How do you lay a single helix against a surface that is partly greasy and partly charged? That was the problem posed by this site on an antibiotic biosynthesis monooxygenase from unclassified Betaproteobacteria, where hydrophobic side chains, arginines and exposed backbone sat close together. Every structure and every change in binding you will meet here was computed, and none was checked by experiment.

The target had this sequence: MILEVAILHIKPEEMSRFEAAFPKAEAIVSSIPGYISHELQRCIETKGRYHFLIRWESVEAHMVNFRQSPKLQDFRALVGPFFAQPPVAEHFERVTASHI

The starting point was this 79-residue minibinder: SEELRRLQKELLKLQIELEELKQDIRYQERRLSQARAAGSSEEKIRAIEDKIAQLKREAGAVRAMVREYERLVEEAKRQ

Folding the sequences together gives this model.
């Protein structure tokens, strides 16, 4: 299991429309083989900045199953118009966790 | 202006494409490193290297278009 962290920059005037449109985009991502779960987080300090967190079974679930499918274009069409700048995404694995 | 907005929209599309190509390159470079560490065949290693070279050529072409649209946007702002 890995975490994708995608940093999104939404035009401030489009934030409400973006959040209203996002459920359709979520449905696309959740249909991809190897998808586990996701969360969309709005930055408190910086207007228009979001983190889209996606838990995948593997890096390949994101980079092959999603990115090399026609569903990528569907996802881009739904959310791309709202971007102020290109998204950047990386993959992370857990190093430690607290149990207190 | 309408022309400036059109140019900015096209620039953003190209910038998104460039970032996607960069992510694809990083993924293939990770695959290459893993294949070498695993002692994979020369055929497999060469195929990954060829894919990386292809993606870098595509990224170079898109980057050139980004530079051209950046110039056009800057020119349109001065009108």

The binder met the target with its first helix, which carried every mutation. A script chose the mutations, and each design was compared with the best so far, which I'll call the working design.

The first mutation, E20L, was predicted to favor binding. The glutamate had formed salt bridges with target R67 and R76. Leucine lay against both arginines and kept a backbone hydrogen bond to R67, while binder E17 took over the bridge to R76. Arginine has a hydrocarbon stem beneath its charge, so the binder probably gained nonpolar contact while a neighbor supplied the charge pairing. L20 was carried forward.

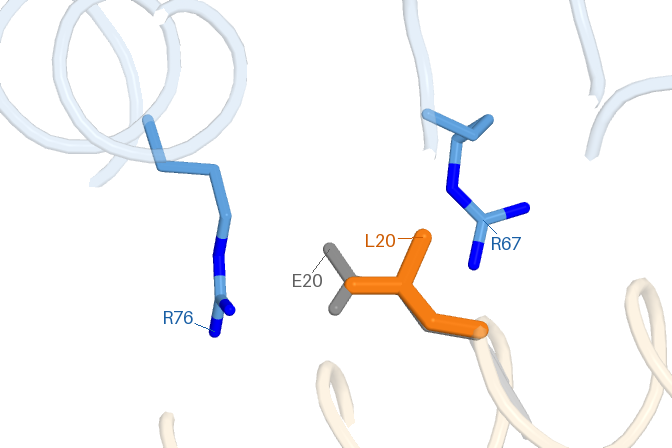
E20L is shown with the old side chain in gray, the new one in orange, and target R67 and R76 in blue. These views use one predicted model apiece and draw its polar contacts as dashes; the text counts only contacts that most of the models share.

Next, I16W made the binder hold the target better in the model. Isoleucine had reached only target P86. Tryptophan stretched from R76 and G80 on a target helix to F83, P86 and P87 in the following loop, and binder K13 gained a backbone hydrogen bond to R76. The broad ring seemed to cover a surface too wide for isoleucine, and W16 joined the working design.

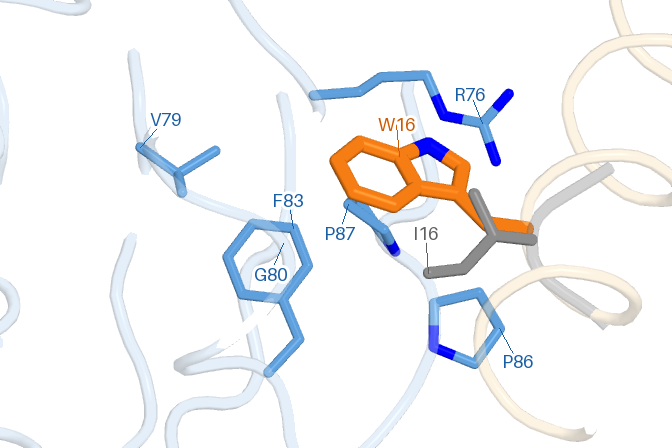
I16W is shown with target R76, G80, F83, P86 and P87.

With W16L, the computed interface was likely worse than that of the working design. Leucine retained only target R76 and P86, and the hydrogen bond from binder K13 disappeared. Being hydrophobic was apparently not enough here, so tryptophan stayed.

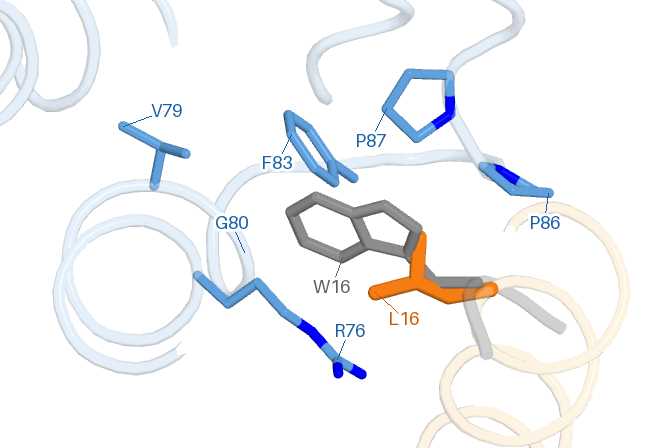
W16L appears among target R76, G80, F83, P86 and P87.

With Q23E, predicted binding stayed put. Glutamine had touched target M63 and hydrogen-bonded to R67 and the backbone of A89. Glutamate exchanged all that for a salt bridge to R67, seemingly an even trade. The working design kept Q23.

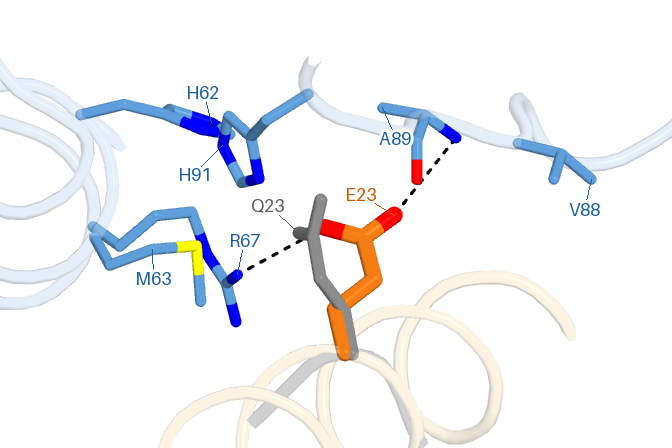
Q23E is shown near target M63, R67 and A89.

The E19Q design was expected to associate about as readily as the working design. Either side chain rested on target P86, a contact that presumably needed no charge. Binder R26 gained a salt bridge to target E90 without evident benefit, and the mutation was set aside.

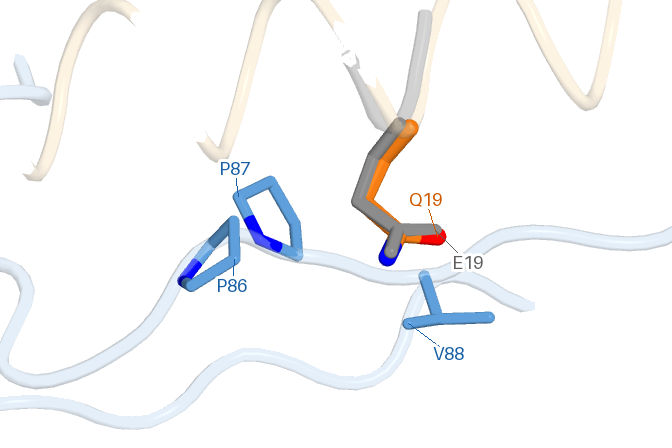
E19Q appears beside target P86, P87 and V88.

L20I was predicted to disfavor binding. Isoleucine kept leucine's contacts with target R67 and R76, so those offered no explanation. Farther along, binder Y27 lost target V64, while binder R26 paired with target E90. Branching next to the backbone may have suited this helical position less well. Leucine remained.

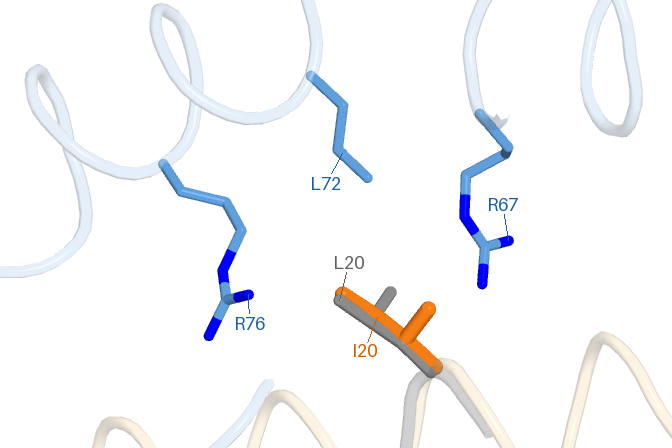
L20I is shown with target R67, L72 and R76.

K9Q+E19Q+Q23E made the modelled binder bind much as before. Position 9 had no lasting contact either way, and Q19 only grazed the target around P86. E23 paired with target R67, this time keeping the hydrogen bond to the A89 backbone, and the bridge from binder R26 reappeared. Gains and losses seemed to cancel, and none of these mutations was kept.

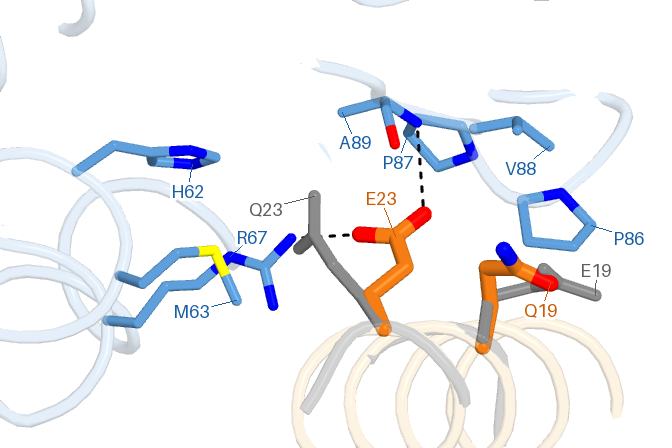
Q23E and E19Q appear with target M63, R67, P86 and A89.

For Y27I, the predicted interface was likely poorer than the working design's. Tyrosine had spread across V59, E60, M63 and V64 on a target helix and hydrogen-bonded to E60. Isoleucine, shorter and without a hydroxyl, reached only M63. That loss of coverage probably explained the result, and Y27 stayed.

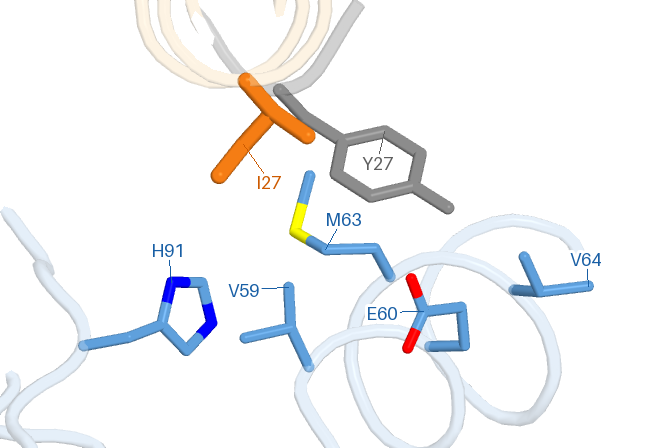
Y27I is shown against target V59, E60, M63 and V64.

With D24N, computed binding went down. Aspartate had formed a salt bridge with target R67, whereas asparagine merely brushed M63. Because the two side chains are nearly the same size, this pointed to the negative charge. New contacts from binder Q23 and R26 did not compensate, and D24 was retained.

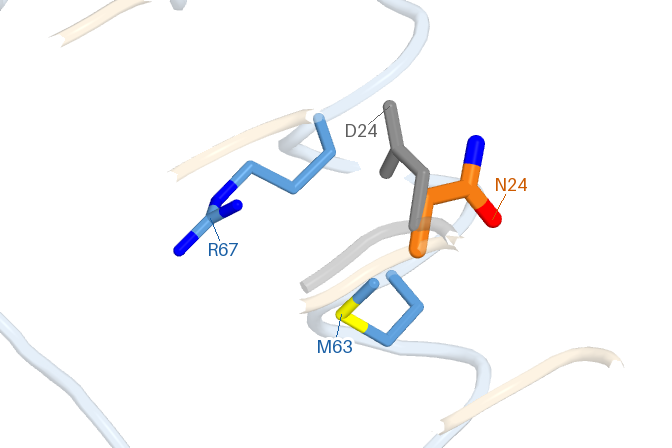
D24N appears beside target M63 and R67.

The K13R design was predicted to associate as readily as the working design, or nearly so. Lysine and arginine both gave only a backbone hydrogen bond to target R76, so the longer side chain seemed to add nothing. K13 stayed.

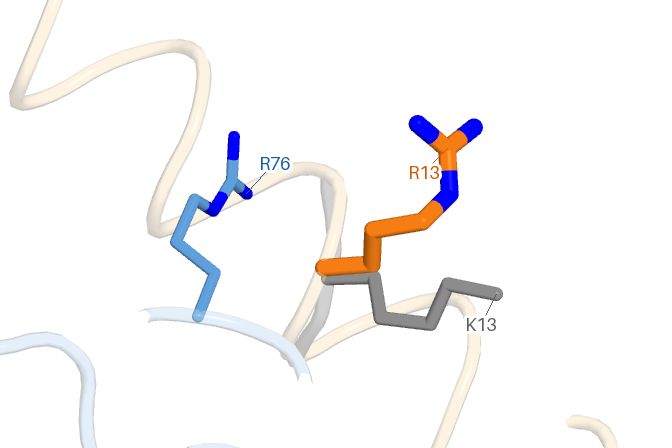
K13R is shown with target R76.

K9Q+E10T+E19Q had a roughly neutral influence on predicted binding. Positions 9 and 10 made no persistent contact before or after, and position 19 still leaned on target P86. Once more, binder R26 reached target E90 to no clear advantage. The working design was unchanged.

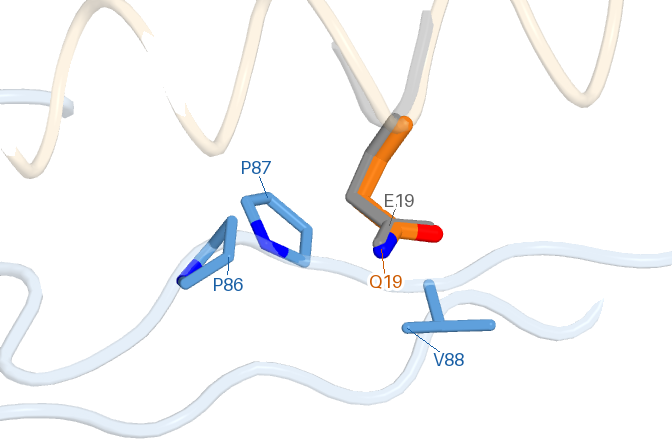
E19Q is drawn with target P86, P87 and V88.

Q23T made the design bind worse in the calculation. Threonine still touched target M63 but lost the hydrogen bonds to R67 and the A89 backbone, probably because it was too short. Binder W16 also lost target G80, and binder Y27 lost target V64. Glutamine was kept.

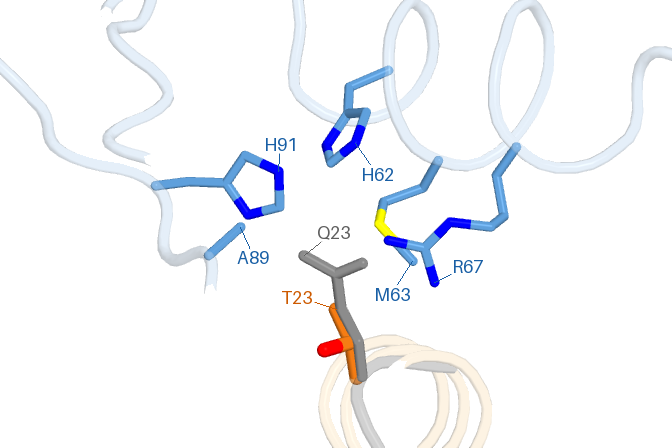
Q23T appears near target M63, R67 and A89.

With L20E, a return to the starting residue, the modelled interface was likely worse than the working design's. Glutamate regained a salt bridge to target R76 but no longer packed against it, and binder K13 lost its backbone hydrogen bond. Again, nonpolar contact seemed worth more here than an opposite charge, so leucine stayed.

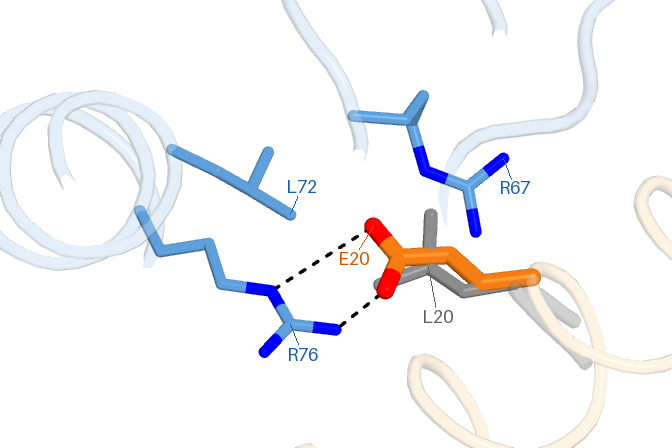
L20E is shown with target R67, L72 and R76.

With K13G, predicted binding held about level. The backbone hydrogen bond to target R76 survived removal of the whole side chain, suggesting that the lysine itself contributed little. Binder Y27 slipped off target V64 without apparent cost. The mutation was not adopted.

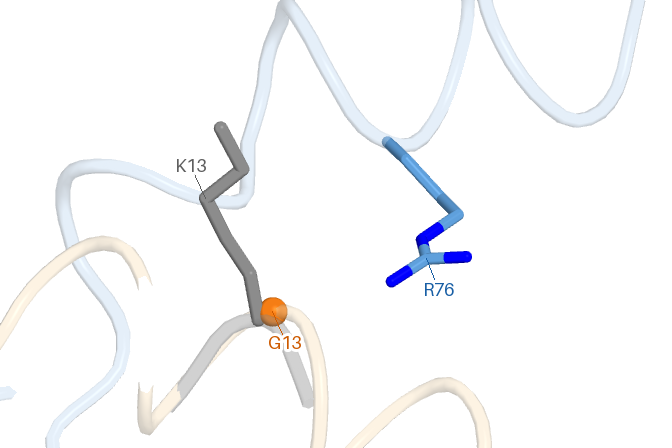
K13G appears beside target R76.

The K13T+E19R+D24A design was expected to associate far less readily than the working design. T13 kept the backbone bond to target R76, and R19 touched target P86 and V88 and hydrogen-bonded to the P86 backbone. A24, however, lost the salt bridge to target R67. Given D24N, that loss was the natural suspect, although this design could not apportion the blame. All three were dropped.

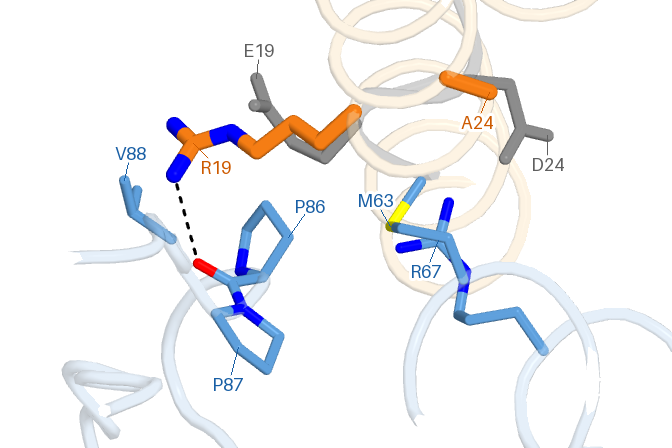
E19R and D24A are shown with target M63, R67, P86 and V88.

D24L was predicted to disfavor binding strongly. Leucine lay against target M63 but could not pair with R67. The surrounding contacts shifted too: binder E17 reached target R67, binder Q23 reached target H91, and binder W16 gained target F75 but lost G80 and P86. Binder K13 lost its hydrogen bond as well. Leucine had suited position 20, yet one helical turn away an acid seemed necessary. D24 stayed.

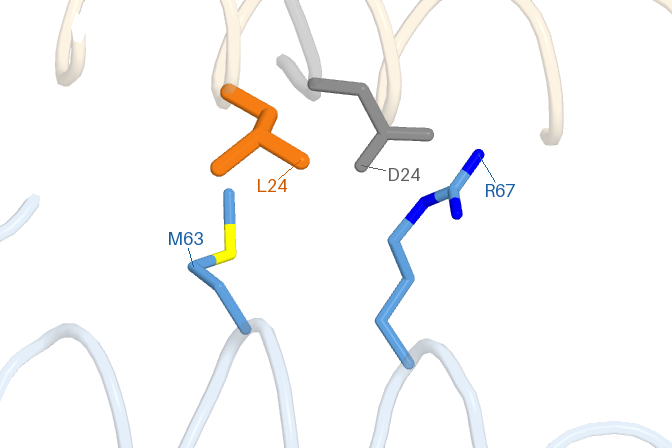
D24L appears with target M63 and R67.

K9Q+L12V+E17S made the design bind better in the prediction. Q9 just brushed target K11. At position 12, leucine had touched target Q85 and P86, while valine settled against F83, A84 and Q85. Serine 17 replaced the salt bridge to target R76 with a hydrogen bond, and binder W16 added target F75. Smaller neighbors may have let the tryptophan seat more fully, but no single mutation could be credited. All three entered the working design.

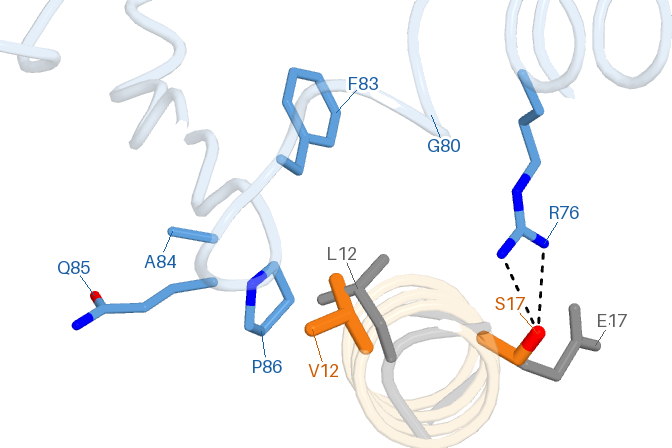
L12V and E17S are shown with target R76, F83, A84, Q85 and P86.

For W16Q, the computed interface was likely far worse than the working design's. Glutamine hydrogen-bonded to the backbone of target G80 and still touched F83 and P86, but gave up F75, R76 and P87. Binder V12 also lost target F83 and Q85. A slim polar side chain apparently could not replace the ring, and tryptophan remained.

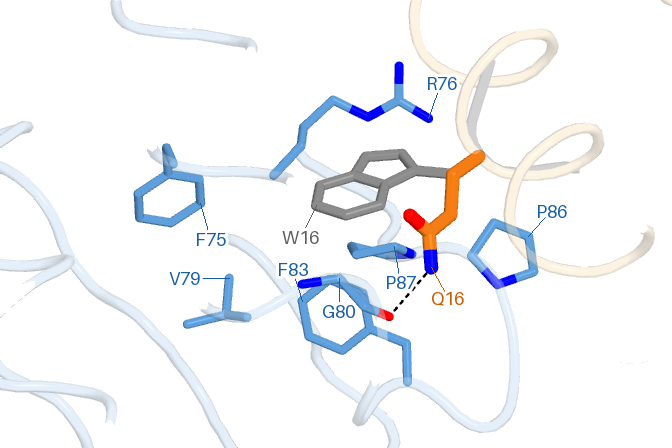
W16Q appears among target F75, R76, G80, F83, P86 and P87.

The best design overall therefore carried K9Q+L12V+I16W+E17S+E20L. It was predicted to bind far better than the start, with a confidently modelled interface, and this was its sequence: SEELRRLQQELVKLQWSLELLKQDIRYQERRLSQARAAGSSEEKIRAIEDKIAQLKREAGAVRAMVREYERLVEEAKRQ

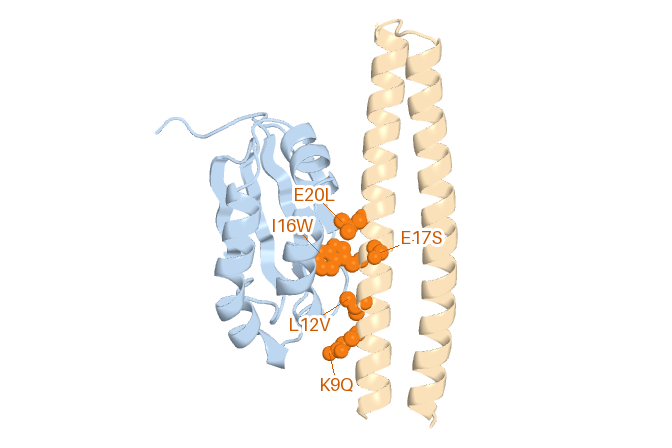
The whole complex is shown with the target in pale blue, the binder in pale orange, and the side chains changed from the start as orange spheres.

So what did this target want? The predictions favored a helix with aromatic rings toward both ends of its binding face: tryptophan at 16, spanning the target from F75 to P87, and tyrosine at 27, covering the target helix around M63. Between them, they favored surrounding target R67 with leucine at 20 for packing, a long polar side chain such as glutamine or glutamate at 23, and aspartate at 24 for charge. Valine at 12 and serine at 17 were favored as a set with glutamine at 9, while binder positions 9, 10, 13 and 19 tolerated some change.

The predictions argued against shrinking either ring, shortening position 23, removing the charge at 24, or putting isoleucine or glutamate at 20. In these models, the same target arginine was best met by a hydrocarbon at one position and an acid one turn later.